Recognition of KdsD by an antibody Fv

The target is the arabinose 5-phosphate isomerase KdsD from Burkholderiales, possibly just one domain of the enzyme. The site is an extended loop with helical surfaces on either side.

Target sequence: MGRRLLTHVRDVMRRGVDVPQVAQDVSSVALMREMSAKGLGCSAVVNASGELVGIFTDGDLRRCVEAGVDLRSRTAQDVMHARPLTIKPDLLAVAAARMMEEHGITAVLVADDNQRLQGVVHIRDLMRAKVI

Starting Fv: VH: QVQLVESGGGVVQPGRSLRLSCAASGFLLFAQDMHWVRQAPGKGLEWVAVISSEEGKTSYIESVKGRFTISRDNSKNTLYLQMNSLRVEDTAVYYCALALSLGSVYGLNWGQGTLVTVSS VL: DVVMTQSPLSLAVTLGQPASISCRSTQSLLDTGGNRYRNWFQQRPGQSPRRLIYKDSKRASGVPDRFSGSESGTDFTLKISRVEAEDVGLYYCMQDLETPYTFGQGTKVEIK

Predicted starting complex, target first:
């Protein structure tokens, strides 16, 4: 029976250097490089104390281009969505899958109760772990 | 510095239309969820509409659905509220407002408001 | 729709004394990811509203630490540890979990 069902977000999330993230004051060009390097379609934006303050996605990039924003003159803080959606690491991994479905997203940032960035879960991570 | 400035209010007769504007500076308006909130004279706050940063999805309170349209012009960094078929109960000060998490990053997250008076 | 009910609707406080305003929602305001969606706003006389508290308990930029927010279930509370003259005005709770977003009725705070 399904004893393997109690997989938590912390068990499947990417950690450390595998997490797309930049400081809020870096250039939008550096932000785009981080997104490309990590290949998850998004990047977290953090402040000097490591608190999560925003998110920037491939969709956000498309909207910037459509609006004629000169990304070379902007910082991560200027272009980020300042209301990042997160999941706590202690929750079950199926909750991440549910959030992805509810919000139409493929990656969810993982943050603790103090809004400290802990990791990221991509839909591929959930499939690899047979959560979905 | 973050700033939101509403304009376009005035006195109009029932059934007429107005378009409110909210000029934003210090941030990219389309990157955030943007809201209209109103306050009738002597009354409390009432949320009116939102336009989301992502797909530009909109939502409204029931009493204005079909009459009001929230929109934005990204090239002008400006939010709009088109108000058609105005009714006396739409009389209020209208504020534009920023999303929740910006309170930790930006100081002010409401405009000064613009008064709409609907009377015959 | 989520209904937000404030109490008291009017509060007279002596300068330097604590004040407490309660807000109750008709449903839980926690999402699947554990995110929090309760806000407190202050409107001083003749001014636009400003955010005091977001995500149930986080103070907005520039808000003095005498303001704090706490929650238990469908109840949440704004506290002012020591009321100052500048704290006079209207206070509103608000939820932004699901549309239509909704405010409480407002609480008028006065100095007696």
């Amino acid at each position: 029976m399904g004893r393997r069902l109690l997989t938590h977000v912390r068990d499947v999330m990417r950690r450390g250097v595998d997490v797309p993230q930049v400081a809020q004051d870096v250039s939008s060009v550096a932000l785009m490089r981080e997104m490309s390097a990590k290949g998850l379609g998004c990047s977290a934006v953090v402040n000097a104390s490591g608190e999560l303050v925003g998110i920037f996605t491939d969709g956000d990039l498309r909207r910037c281009v459509e609006a004629g924003v000169d990304l070379r003159s902007r910082t991560a803080q200027d272009v980020m969505h300042a209301r990042p959606l997160t999941i706590k690491p202690d929750l079950l991994a199926v909750a991440a899958a549910r959030m992805m479905e509810e919000h139409g997203i493929t990656a969810v940032l993982v943050a603790d109760d103090n809004q400290r960035l802990q990791g990221v879960v991509h839909i591929r991570d959930l499939m690899r772990a047979k959560v979905i | 510095q973050v700033q939101l400035v509403e304009s376009g209010g005035g006195v109009v007769q029932p059934g007429r239309s107005l378009r409110l504007s909210c000029a934003a500076s210090g941030f990219l308006l389309f990157a955030q969820d943007m809201h209209w909130v109103r306050q009738a004279p002597g009354k409390g706050l009432e949320w009116v509409a939102v336009i989301s940063s992502e797909e530009g999805k909109t939502s409204y309170i029931e009493s204005v659905k079909g009459r009001f349209t929230i929109s934005r012009d990204n090239s002008k960094n400006t939010l709009y509220l088109q108000m058609n078929s105005l009714r006396v109960e739409d009389t209020a000060v209208y504020y534009c407002a920023l999303a929740l998490s910006l309170g930790s990053v930006y100081g002010l997250n409401w405009g000064q408001g613009t008064l709409v008076t609907v009377s015959s | 729709d989520v209904v937000m009910t404030q109490s008291p609707l009017s509060l007279a406080v002596t300068l330097g004394q604590p004040a407490s305003i309660s807000c109750r929602s008709t449903q839980s305001l926690l999402d699947t990811g554990g995110n929090r969606y309760r806000n407190w706003f202050q409107q001083r006389p003749g001014q636009s509203p400003r955010r005091l508290i977001y995500k149930d308990s986080k103070r907005a930029s520039g808000v003095p630490d005498r303001f704090s927010g706490s929650e238990s279930g469908t109840d949440f509370t704004l506290k002012i540890s020591r009321v100052e003259a500048e704290d006079v005005g209207l206070y509103y709770c608000m939820q932004d979990l699901e549309t239509p977003y909704t405010f409480g009725q407002g609480t008028k705070v006065e100095i007696k």

Binder residues carry H: for the heavy chain or L: for the light chain, and target residues have no prefix. Numbering is sequential along each chain. Every structure and outcome here is computed, and none comes from experiment.

At the start, the heavy chain covers the helix bearing R63 and the loop around H81, while the light chain reaches T86, K88 and the helix bearing M99. Both chains meet at R83. Each trial mutates the parent, the best design so far, and is compared with it.

In the first trial, H:A99→S + L:Y101→F ranks about level with the parent. Alanine and serine both merely graze R83, and removing the tyrosine hydroxyl costs only a marginal contact with that arginine. Neither mutation is kept.

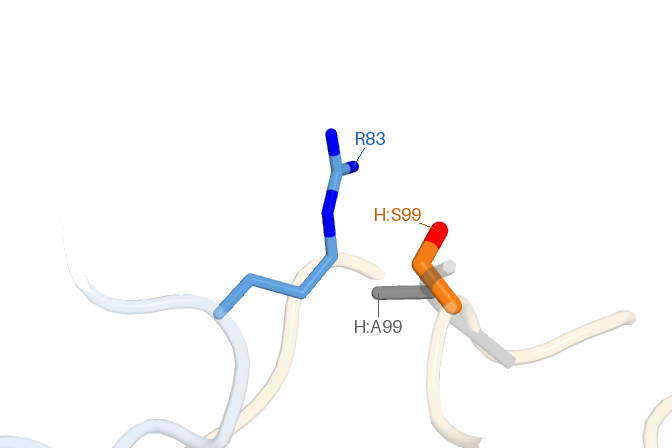
H:A99→S beside R83, with the old side chain in gray, the new one in orange and target residues in blue. Dashes in these pictures mark polar contacts in a single prediction; the text goes by what most predictions agree on, which may be fewer bonds.

H:L102→F + L:Y101→M leaves computed binding essentially unchanged. The CDR-H3 phenylalanine rests on V53 where leucine rested on A82, trading one hydrophobic contact for another. Methionine stays at the fringe of R83, and the parent stands.

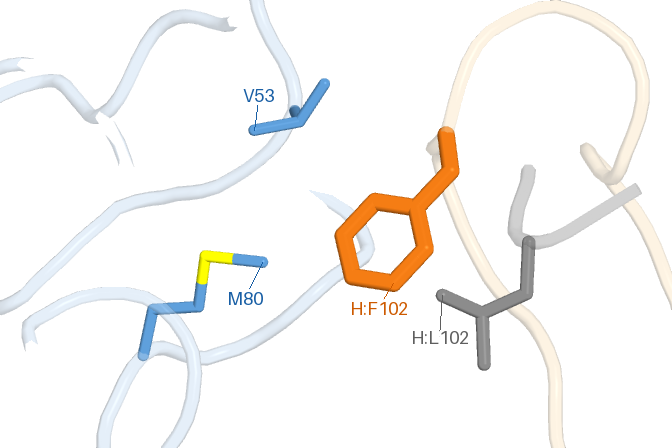
H:L102→F near V53 and M80, with the old binder laid onto the new pose.

The pair H:L28→H + L:G34→D ranks far worse and yields no reliable pose. In the parent, H:L28 lies against V69, D78 and V79, a largely nonpolar patch that may suit histidine poorly. L:G34 sits near K88 and L91, where a side chain could strain the loop. Either mutation could be responsible.

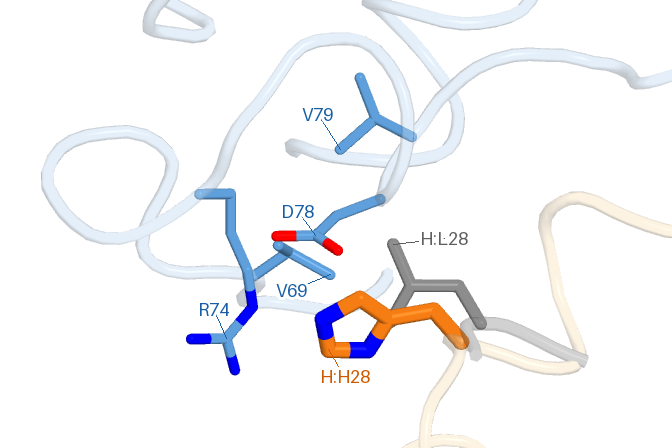
H:L28→H with V69, R74, D78 and V79.

With L:T32→L + L:Y37→W, predicted affinity is higher. Leucine gives up threonine's hydrogen bond to E102 and its contact with A95, but keeps a nonpolar surface against R98 and M99. Tryptophan lies against R83, which tyrosine hardly reached, and a broad aromatic ring is a natural partner for arginine. L:D56 also gains a salt bridge with K88. Both CDR-L1 mutations enter the parent.

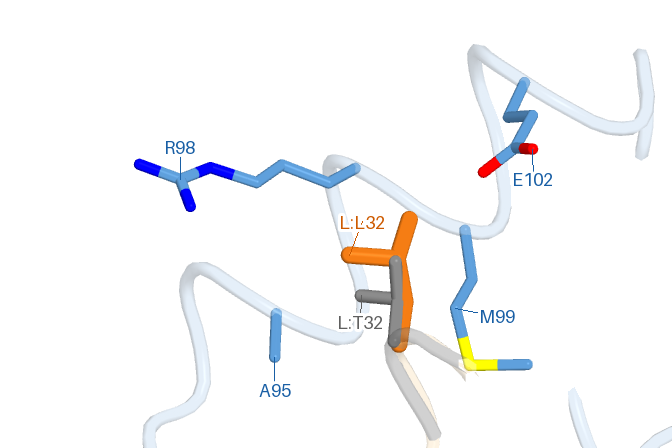
L:T32→L with A95, R98, M99 and E102.

H:A31→G + H:L102→M makes no appreciable difference in silico. The hydrogen bond from H:31 to H81 uses the binder's backbone, so glycine preserves it. Methionine contacts A82 and R83, whereas leucine in this parent leans on Q115. Neither is retained.

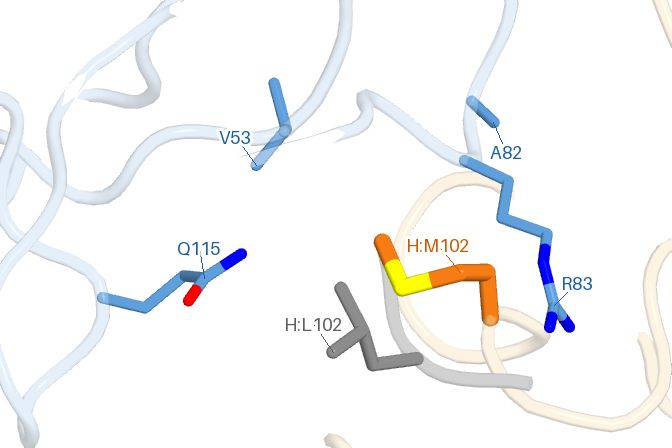
H:L102→M with V53, A82, R83 and Q115.

The ranking also holds steady for H:E54→Q + H:L102→F, leaving the parent in place. Glutamate scarcely meets R63, while neutral glutamine hydrogen-bonds to both D60 and R63. That gain may be offset, since phenylalanine sits only loosely, H:F30 leaves V69 and H:A31 loses its bond to H81.

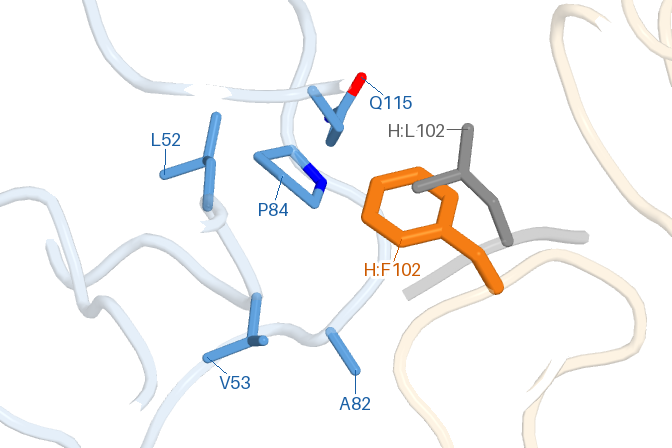
H:L102→F with L52, V53, A82, P84 and Q115.

H:S101→R + L:D56→S underperforms in silico. Serine at H:101 fits against R83, but arginine only brushes A82, perhaps deflected by the like charge of R83. In CDR-L2, removing the carboxylate abolishes the salt bridge with K88.

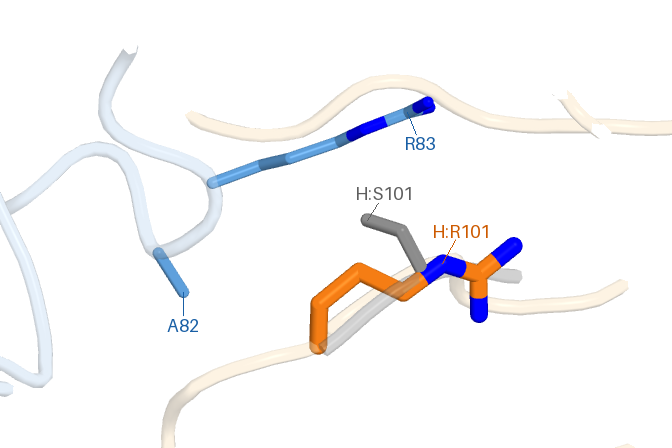
H:S101→R with A82 and R83.

For H:F30→R + L:G33→S, computed binding goes down sharply, and the pose becomes too uncertain to read. The parent's phenylalanine spans R63, C64, A67 and V69, so arginine would bring positive charge to a mostly hydrophobic patch beside another arginine. L:G33 makes a backbone-to-backbone hydrogen bond with K88, an approach that may need glycine's small size.

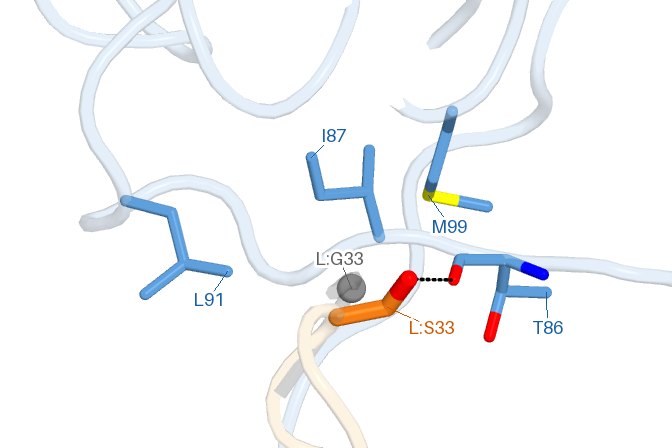
L:G33→S with T86, I87, L91 and M99.

H:L102→I + L:Y101→T ranks alongside the parent and is not adopted. Isoleucine settles on A82 instead of Q115, and threonine drops a faint contact with R83. H:102 appears to accept several hydrophobic shapes.

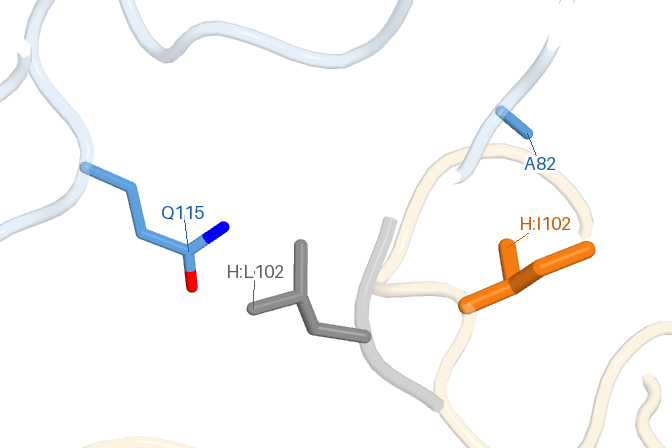
H:L102→I with A82 and Q115.

Computed binding goes up with H:E54→R + H:A99→F. In CDR-H2, arginine forms a salt bridge with D60 and lies along R63 and H81, apparently outweighing repulsion from R63. H:99, previously without steady contact, now hydrogen-bonds to R83 through its backbone, so the phenyl ring may act by shaping CDR-H3. Neighbouring H:L100 gains contact with A82. The pair is carried forward.

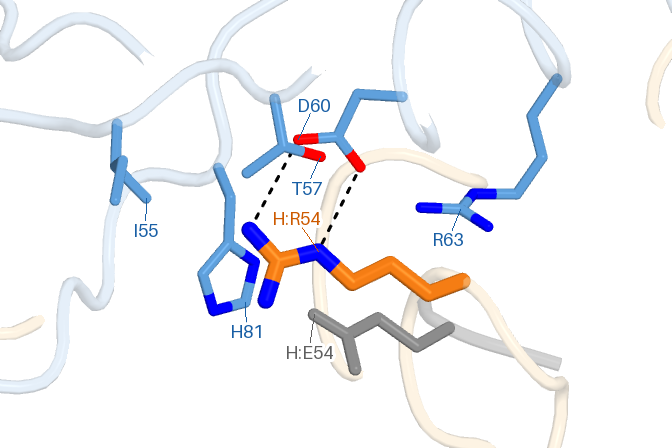
H:E54→R with I55, T57, D60, R63 and H81.

L:G34→L + L:D96→I is expected to hurt greatly. Leucine reaches I87 and M99, but isoleucine in CDR-L3 offers R83 only nonpolar contact, where aspartate supplied a salt bridge and a backbone hydrogen bond. H:F99 loses its bond to R83 too. A new salt bridge from H:D33 to R83 does not rescue the design.

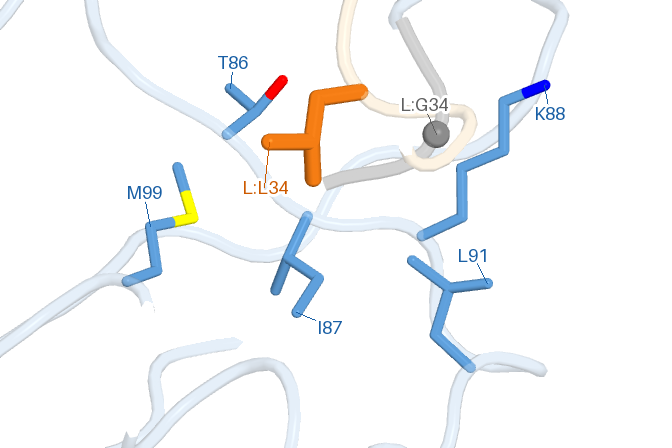
L:G34→L with T86, I87, K88, L91 and M99.

H:L100→T + H:S101→N outperforms the parent in silico. Threonine keeps leucine's contact with A82. Asparagine retains the backbone pairing with A82, rests on P84 instead of R83, and adds hydrogen bonds to Q115 and the L52 backbone. Its amide, both donor and acceptor, seems well matched to these polar groups, although the two mutations are not tested apart. H:Y106 also settles on M80, and this design becomes the parent.

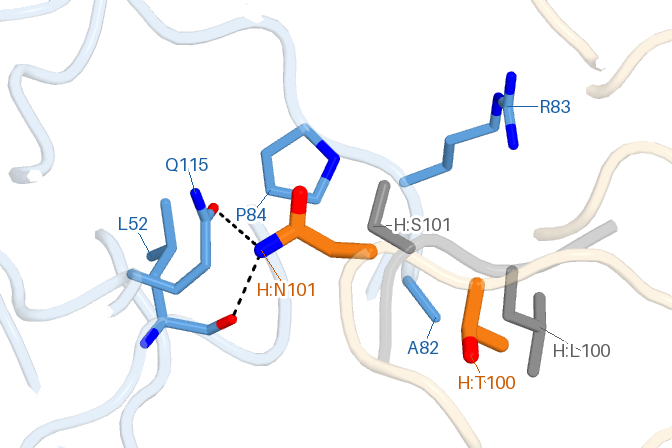
H:S101→N and H:L100→T with L52, A82, R83, P84 and Q115.

Predicted affinity is lower for H:Y106→P + L:L32→D. Proline forfeits tyrosine's contacts with M80 and A82 and its hydrogen bond to the Q77 backbone, while H:F99 and H:N101 lose bonds nearby. Aspartate keeps M99 but leaves R98 and places negative charge close to E102.

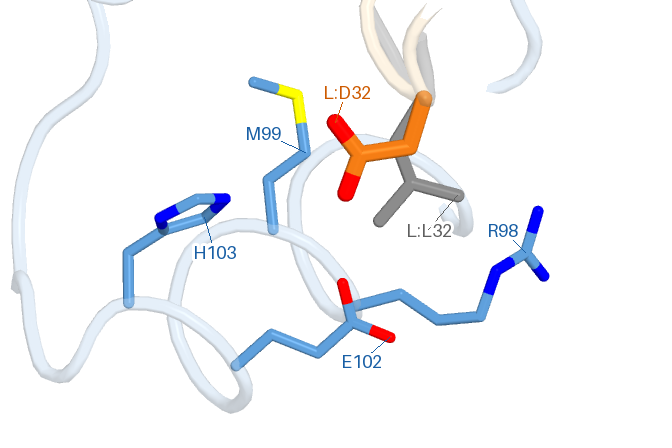
L:L32→D with R98, M99, E102 and H103.

H:L102→F + L:N35→R ranks worse. Phenylalanine keeps E51 and exchanges Q115 for V53. Asparagine at L:35 bonds to both the side chain and backbone of T86; arginine loses the backbone bond and, though it reaches the A111 and D112 backbone, crowds positively charged K88. H:N101 also loses L52 and Q115. Since H:L102→F appears in earlier neutral pairs, the arginine is the likelier cause.

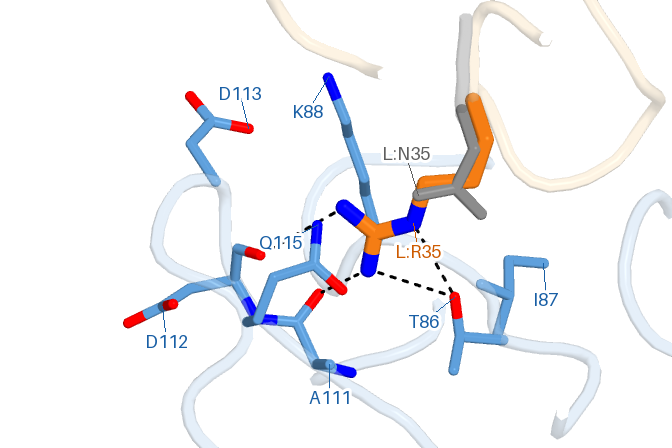
L:N35→R with T86, I87, K88, A111, D112, D113 and Q115.

With L:D96→W + L:Y101→A, computed binding goes down. Tryptophan lies against R83 but cannot replace aspartate's charge. In this parent L:Y101 also hydrogen-bonds to R83, and alanine removes that link. H:D33 again picks up a salt bridge with R83, while H:F99 again loses its bond.

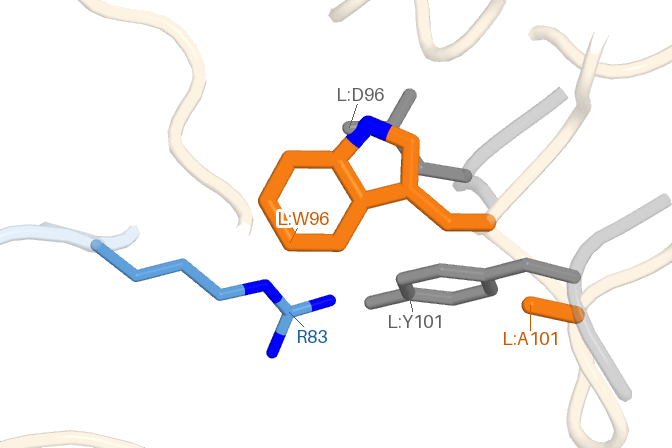
L:D96→W and L:Y101→A around R83.

H:R54→P + L:L32→Y is expected to hurt. Proline still touches R63 but gives up H81 and the D60 salt bridge, and adjacent H:S53 loses its hydrogen bond to H81. The bulkier tyrosine lies on E102 instead of R98 and M99.

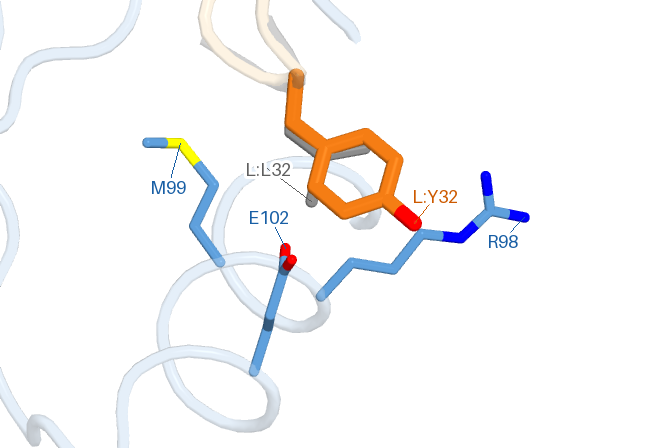
L:L32→Y with R98, M99 and E102.

Predicted affinity is far lower with L:G33→H + L:N35→R. Histidine meets M99 but loses glycine's backbone pairing with K88, and arginine only skims L85 and T86, without asparagine's hydrogen bonds. The effect reaches CDR-H3, where H:N101 releases L52 and Q115. CDR-L1 seems to have little room for this combination.

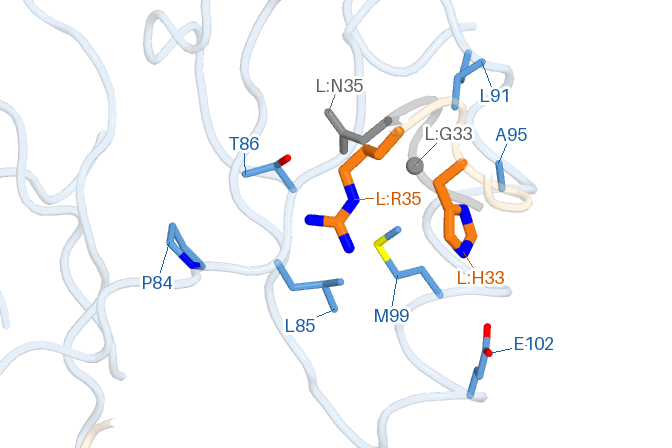
L:G33→H and L:N35→R with P84, L85, T86, L91, A95, M99 and E102.

The best design overall combines L:T32→L + L:Y37→W + H:E54→R + H:A99→F + H:L100→T + H:S101→N. It ranks far better than the starting Fv, and its interface is predicted with confidence.

Final Fv: VH: QVQLVESGGGVVQPGRSLRLSCAASGFLLFAQDMHWVRQAPGKGLEWVAVISSREGKTSYIESVKGRFTISRDNSKNTLYLQMNSLRVEDTAVYYCALFTNLGSVYGLNWGQGTLVTVSS VL: DVVMTQSPLSLAVTLGQPASISCRSTQSLLDLGGNRWRNWFQQRPGQSPRRLIYKDSKRASGVPDRFSGSESGTDFTLKISRVEAEDVGLYYCMQDLETPYTFGQGTKVEIK

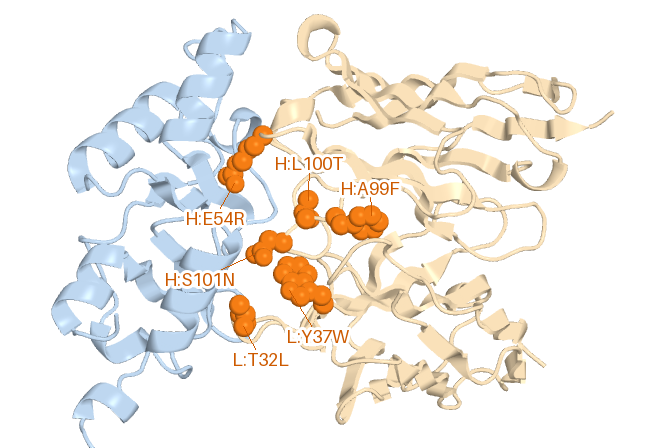
The whole final complex, with the target in pale blue, the binder in pale orange and side chains that differ from the start as orange spheres.

The predictions favor a binder that follows the target loop from M80 to K88 with hydrogen bonds, many to its backbone. H:Q32, H:N101 and L:N35 supply amides, and L:G33 allows close backbone pairing. R83 is best surrounded by an acid at L:96, aromatic rings at L:37 and L:101, and the backbone of H:F99. On the flanks, the favored side chains are hydrophobic at H:28 and H:30 near V69, tyrosine at H:106 over M80, and leucine at L:32 against R98 and M99. Arginine at H:54 complements D60, and aspartate at L:56 complements K88. H:102 tolerates varied hydrophobic residues.

The predictions disfavor replacing either glycine at L:33 or L:34, removing the acids that face R83 and K88, putting polar residues on the V69 patch, and introducing proline at H:54 or H:106. Arginine at H:101 or L:35 and aspartate at L:32, each near a like charge, also fare poorly. Because every trial changes two residues together, these preferences for single positions remain inferences.